Interviewer: The starting design is a 93-residue minibinder: GKAKEYAKVIKEVLEENGKEKKFAKVLREVAKNVKGVDIVRALARVFVKRNKDEKDSDIKIAKEMFRKNGGKIKSSANADLIARILARKIKRQ

Its target is a thioredoxin family protein from a Candidatus Bathyarchaeota archaeon: MRKVELFVSPVCPYCPLARKLLAQYKVDNPGFEYIEVNTYTDEGIERGMSLQVMAVPCLVVDDEIKFAGWPFTADDITRVIQ

Predicted starting complex, target first:
């Protein structure tokens, strides 16, 4: 089962769009683990630093950065989760 | 234009916090990729607050981080993230 992490911050204007896309994608495709990582928490920014996340929104799948920034689409997510 | 306005805000933050002008060059390079004077002010304040001691080693870390990641500072949100990461790297010294 894939582990999918979406890195966000409260000052990120495109992060609400990425969050909405991932929330709907998870409803339509429930076969993966999904968490949002808030980089305004100590745990979140440290997790991002360990993965070298330098942009928000950022999608990480199985500890590998797939998209660093917006936009990306549901089709893009399908291609990287497979 | 915006570069002149950003330089003014950076100078104000440095003066308000009693910091040496040597931080101004690094902050101006970071600010080139940021849209909004309020975001530049916030970024400068985060950076300055995390570099209380003004050690040359802290400035070297900041310059090196910017050199490696400056191209990723294309939005205020990315600039904010990178500034917070820089602050943590400096603290770990």
């Amino acid at each position: 089962m894939r582990k999918v992490e979406l890195f966000v911050s409260p000052v990120c204007p495109y992060c609400p769009l990425a969050r909405k896309l991932l929330a709907q994608y998870k409803v339509d495709n429930p076969g993966f683990e999904y968490i949002e990582v808030n980089t305004y928490t100590d745990e979140g920014i440290e997790r991002g630093m360990s993965l070298q996340v330098m942009a928000v929104p950022c999608l990480v799948v199985d500890d590998e950065i797939k998209f660093a920034g917006w936009p990306f689409t549901a089709d893009d997510i399908t291609r990287v989760i497979q | 234009g915006k570069a002149k306005e950003y330089a003014k805000v950076i100078k104000e933050v440095l003066e308000e916090n009693g910091k040496e002008k040597k931080f101004a060059k690094v902050l101006r390079e970071v600010a080139k990729n940021v849209k909004g004077v309020d975001i530049v002010r916030a970024l400068a304040r985060v950076f300055v607050k995390r570099n209380k001691d003004e050690k040359d080693s802290d400035i070297k870390i900041a310059k090196e981080m910017f050199r490696k990641n400056g191209g990723k500072i294309k939005s205020s949100a990315n600039a904010d993230l990178i500034a917070r990461i820089l602050a943590r790297k400096i603290k770990r010294q």

How does it sit?

Designer: Mainly through helix 5, which lays Leu81 and Ile85 against a hydrophobic patch around target Ile45 and Met54, with polar contacts on either side. All structures and outcomes here are computed predictions, not assay measurements.

Interviewer: Binder Asn78 touches target Ala55 and hydrogen-bonds to the Val56 backbone, while binder Arg92 salt-bridges target Glu46. With N78Y/R92Y, does the binder become less sticky?

Designer: Yes, far less sticky in the prediction, with no reliable placement. Losing both polar links may be why. The start remains the incumbent, our best so far.

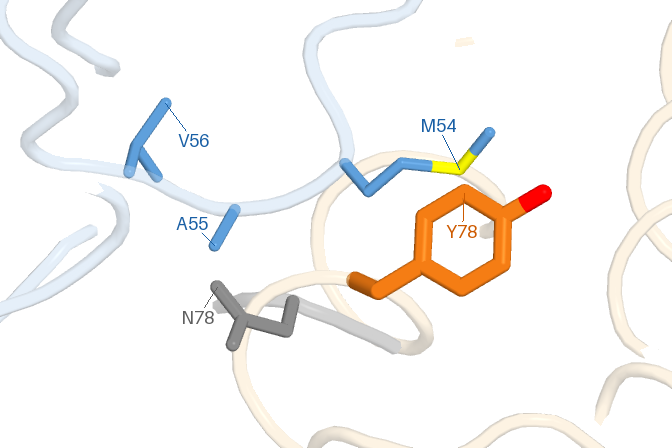
N78Y beside target Met54, Ala55 and Val56, with the old side chain gray, the new orange and target residues blue. Dashes in these pictures mark polar contacts in a single prediction; a bond that most other predictions lack is treated as absent in the text.

Interviewer: Binder Asn69 rests on target Met54, which binder Ile82 only grazes. Would N69Y/N78D/I82M, also replacing that backbone partner, make the complex more or less stable?

Designer: More stable, as modelled, and it becomes the incumbent. Asp78 keeps the backbone bond, Tyr69 and Met82 lie against target Met54, and the tyrosine hydrogen-bonds to target Gln52. Fuller packing may help, but no change is isolated.

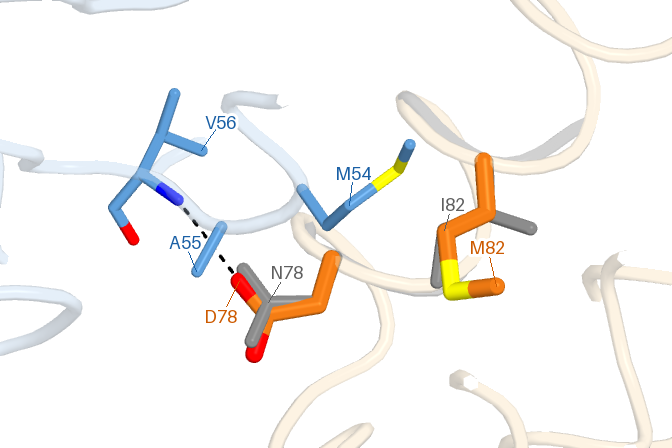
N78D/I82M beside target Met54, Ala55 and Val56.

Interviewer: Binder Phe23 and Ala83 make no lasting target contact. Can F23H/A83G be regarded as beneficial?

Designer: Yes, it is predicted to be, and both changes carry forward. Neither new residue engages the target, so contacts don't explain the gain.

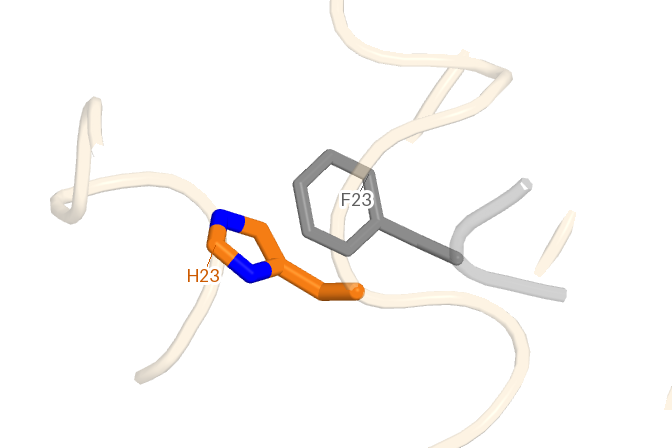
F23H, with the old binder laid onto the new pose.

Interviewer: Assess Y69L/D78W/D80L. The old residues meet, respectively, target Met54, Ala55 with Val56, and Val11 with Tyr40.

Designer: It is expected to lose much affinity, and no dependable pose emerges. Hydrophobic replacements probably forfeit the aspartates' hydrogen bonds to target Val56 and Tyr40.

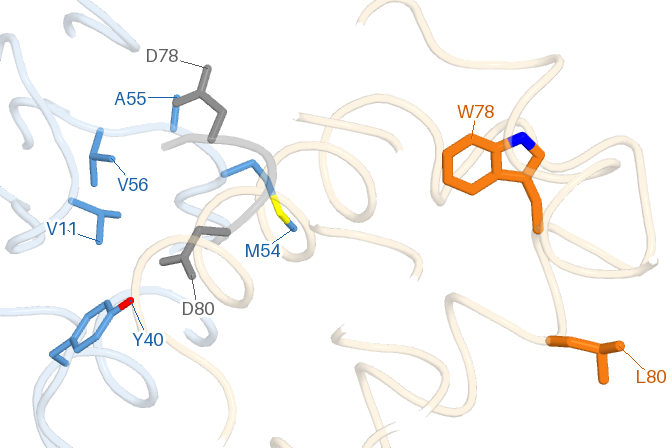
D78W/D80L laid onto the earlier pose, near target Val11, Tyr40 and Val56.

Interviewer: Rate E54V/K55S, at two binder loop positions without steady target contacts.

Designer: Neutral, most likely. The modelled replacements stay unengaged too, and the incumbent stands.

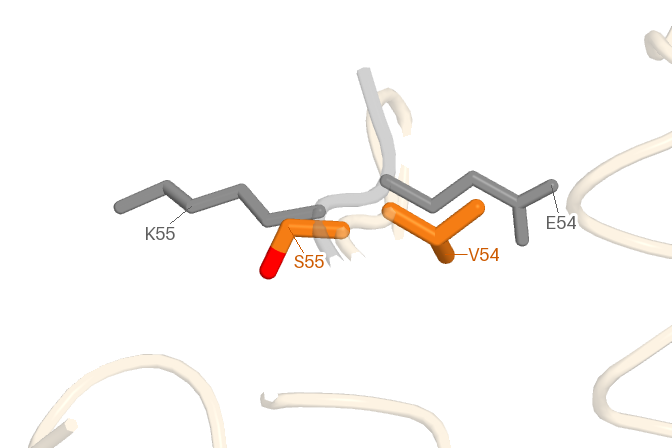
E54V/K55S, with no target residue nearby.

Interviewer: Binder Asp80 hydrogen-bonds to target Tyr40, binder Arg84 to target Thr39, and binder Ile85 sits on the hydrophobic patch. Is D80E/R84H/I85M less sticky?

Designer: Yes, much less, by prediction. Met85 keeps the packing, but Glu80 only brushes its partners, His84 loses the bonds to target Thr39, and binder Leu81 slips off target Ile45. Reach seems important: glutamate may be too long, histidine too short.

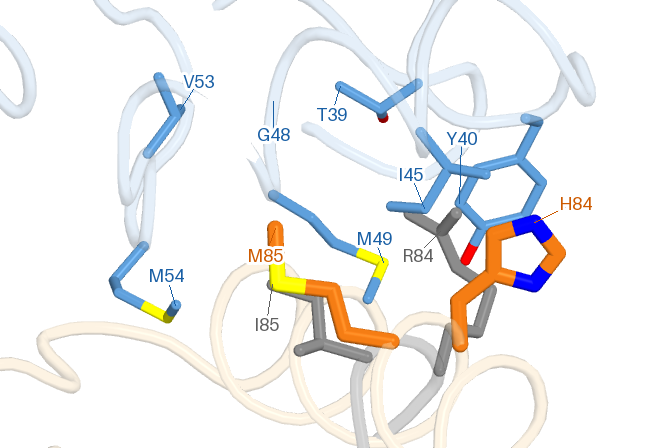
R84H/I85M near target Thr39, Tyr40, Ile45, Met49 and Met54.

Interviewer: E15K/R50N/E54V replaces three binder residues outside the interface. More or less stable?

Designer: The computed complex is more stable, making this the incumbent. The new residues also lack steady contacts. Binder Arg88 shifts its packing from target Glu46 to Asp42, keeping both salt bridges, but that hardly explains the gain.

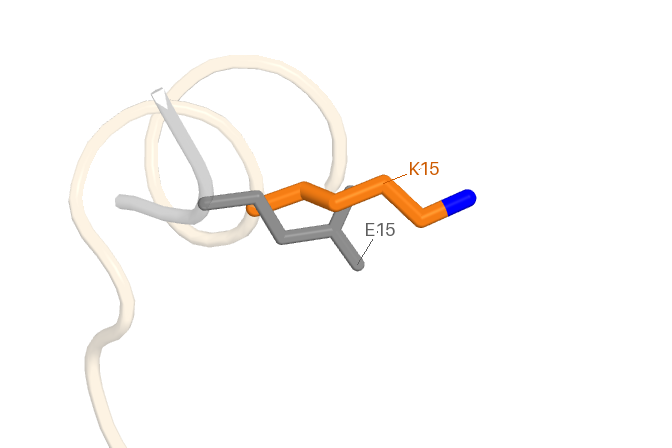
E15K, with no target residue nearby.

Interviewer: Binder Tyr69 bonds to target Gln52, and binder Arg88 and Arg92 pair with the target's acids. Is Y69Q/R88K/R92H beneficial?

Designer: No, it is predicted to be detrimental. Lys88 keeps both salt bridges and Gln69 still touches target Met54, but the bond to target Gln52 disappears and His92 disengages. Either loss could contribute.

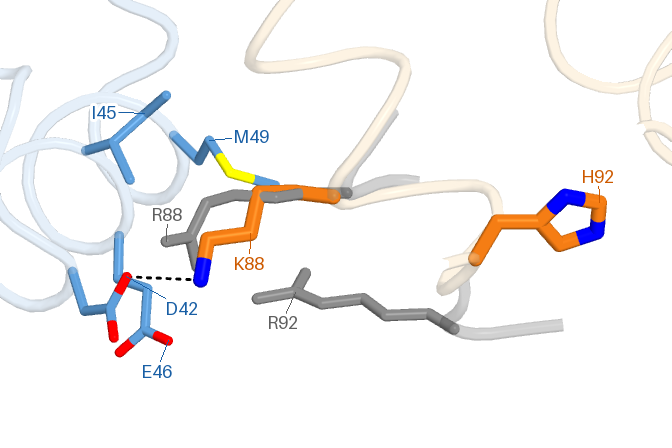
R88K/R92H beside target Asp42, Ile45, Glu46 and Met49.

Interviewer: Binder Leu81 nestles among target Thr39, Ile45, Val53, Met54 and Ala55. Assess L81H/R84Y/R92M, which also replaces the arginines holding target Thr39 and Glu46.

Designer: A large affinity loss is expected, with no trustworthy pose. Polar histidine probably suits that greasy site poorly, though the missing arginines could matter as much.

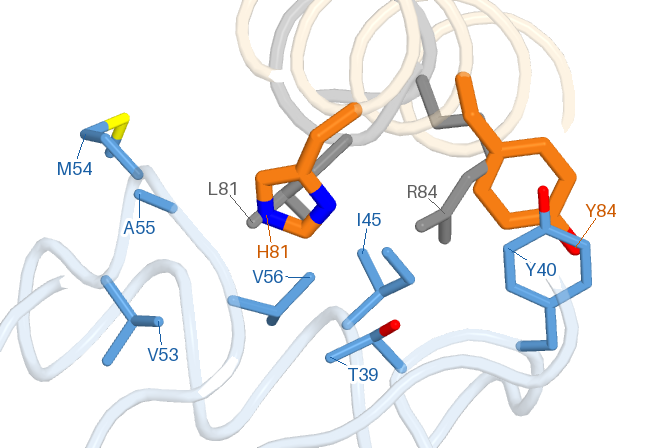
L81H/R84Y near target Thr39, Tyr40, Ile45 and Met54.

Interviewer: Rate L81Y/R84F/R92E, at those same contacts.

Designer: Very harmful, most likely; the prediction cannot place the binder with confidence. Tyrosine may crowd the leucine's site, phenylalanine's ring cannot replace arginine's hydrogen bonds, and glutamate may repel target Glu46.

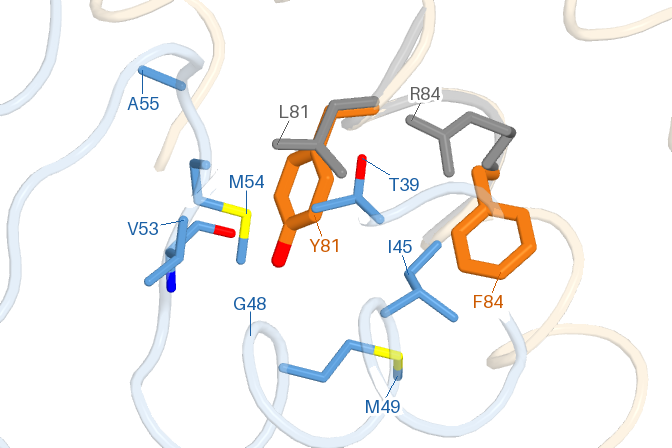
L81Y/R84F laid onto the earlier pose, near target Thr39, Ile45 and Met54.

Interviewer: Neither Lys2 nor Lys72 of the incumbent holds a target contact. Is K2P/K72S less sticky?

Designer: No, about equally sticky, as modelled. Neither replacement engages. Binder Lys74 gains a hydrogen bond to the backbone of target Ala68 without evident benefit, so the incumbent stays.

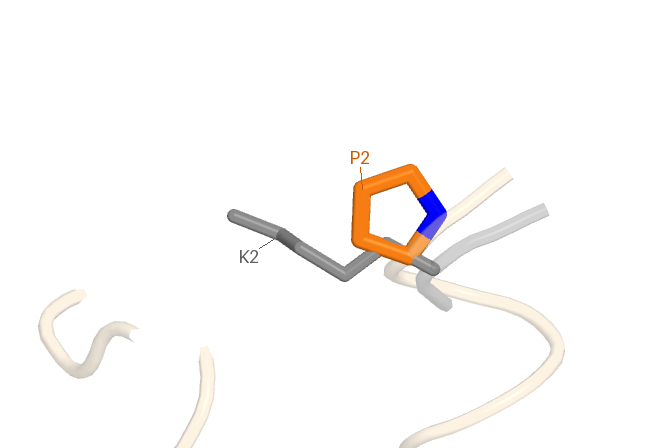
K2P, with no target residue nearby.

Interviewer: Binder Phe66 likewise lacks steady target contact. Would F66M/K72S make the complex more or less stable?

Designer: Less stable, in the prediction, and contacts don't show why. Since K72S seems tolerated alongside K2P, suspicion falls on F66M, perhaps through the binder's internal packing.

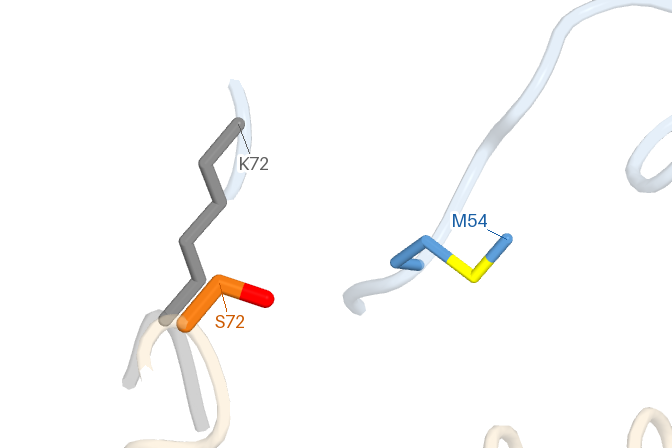
K72S near target Met54.

Interviewer: Is A77W/D78K/R88F beneficial? The alanine touches target Val11 and Cys12, the aspartate bonds to target Val56, and the arginine bridges target Asp42 and Glu46.

Designer: No, it is computed to be detrimental. Trp77 adds target Pro13 and Tyr14 and takes over the backbone bond, while binder Lys91 reaches target Asp42. But Lys78 only skims target Met54, Phe88 packs without salt bridges, and binder Tyr69 and Leu81 lose contacts. The additions apparently fail to cover the losses.

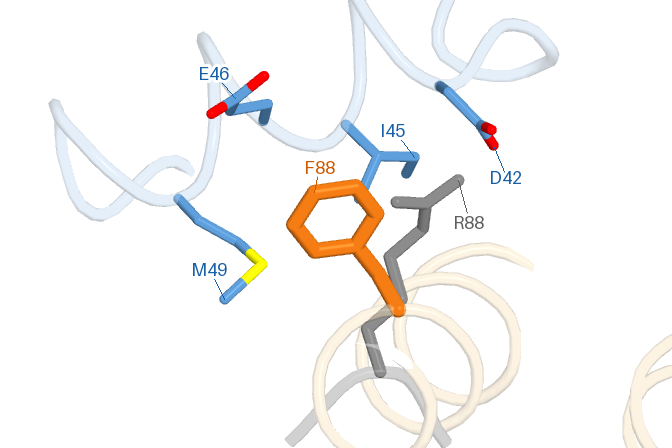
R88F beside target Asp42, Ile45, Glu46 and Met49.

Interviewer: Assess L81I/R88P, at the leucine in the hydrophobic patch and that same bridging arginine.

Designer: Predicted affinity falls sharply, leaving no reliable pose. Proline removes the charge and probably distorts helix 5, so isoleucine cannot be judged separately.

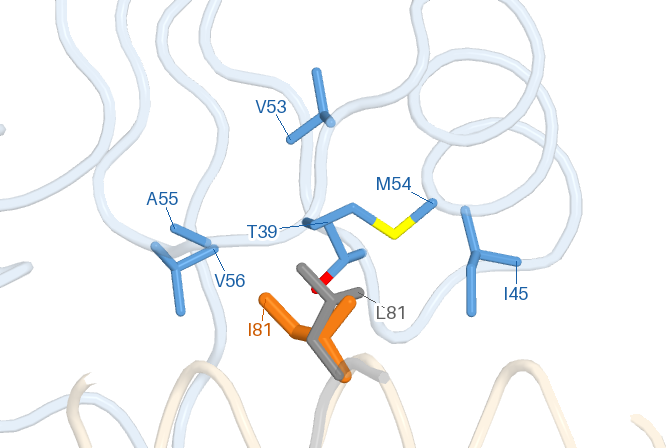
L81I laid onto the earlier pose, near target Thr39, Ile45, Val53 and Met54.

Interviewer: Rate D80S/I85L/K89R. The aspartate bonds to target Tyr40, the isoleucine meets target Ile45, Met49 and Met54, and the lysine grazes target Met49.

Designer: Very harmful, most likely, with no convincing modelled pose. Serine may fall short of target Tyr40, and leucine's different branching may fit poorly.

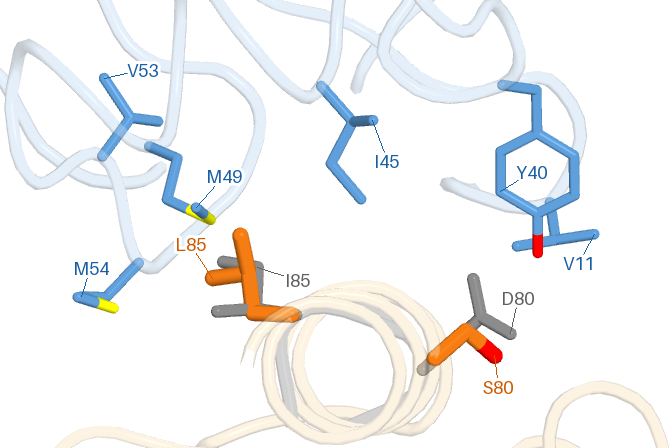
D80S/I85L near target Val11, Tyr40, Ile45, Met49 and Met54.

Interviewer: D78K/R84Y replaces the hydrogen-bond partners of target Val56 and Thr39. Does the binder become less sticky?

Designer: Yes, far less by prediction, and its placement is uncertain. Both polar anchors are plausibly disrupted together.

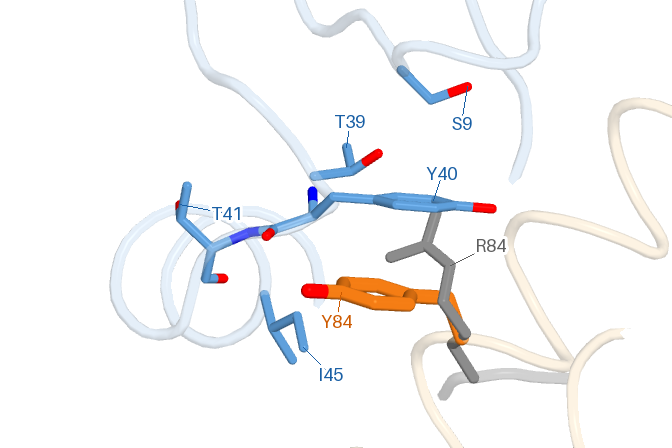
R84Y near target Ser9, Thr39, Tyr40 and Ile45.

Interviewer: Which design comes out best?

Designer: The one carrying E15K/F23H/R50N/E54V/N69Y/N78D/I82M/A83G, predicted to bind far better than the start, with a confidently modelled interface: GKAKEYAKVIKEVLKENGKEKKHAKVLREVAKNVKGVDIVRALARVFVKNNKDVKDSDIKIAKEMFRKYGGKIKSSADADLMGRILARKIKRQ

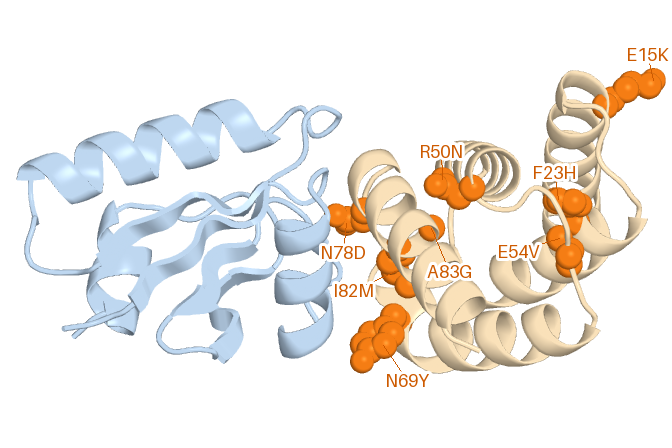
The whole final complex, target pale blue and binder pale orange, with side chains that differ from the start as orange spheres.

Interviewer: What does this target want from a binder?

Designer: The predictions favor a helix with a hydrophobic center and polar anchors. Binder Leu81 and Ile85 cover the patch around target Ile45, while binder Met82 and Tyr69 flank target Met54. Short acids at binder 78 and 80 hydrogen-bond to target Val56 and Tyr40. Long, positive side chains suit the rest: binder Arg84 for target Thr39, and binder Arg88 and Arg92 for the target's acidic Asp42 and Glu46 patch.

They disfavor designs with bulky residues at binder 78, rings at 81 or 84, proline within the helix, or replacements for Asp80 or Arg92. Because the changes come in groups, each single-position preference remains an inference.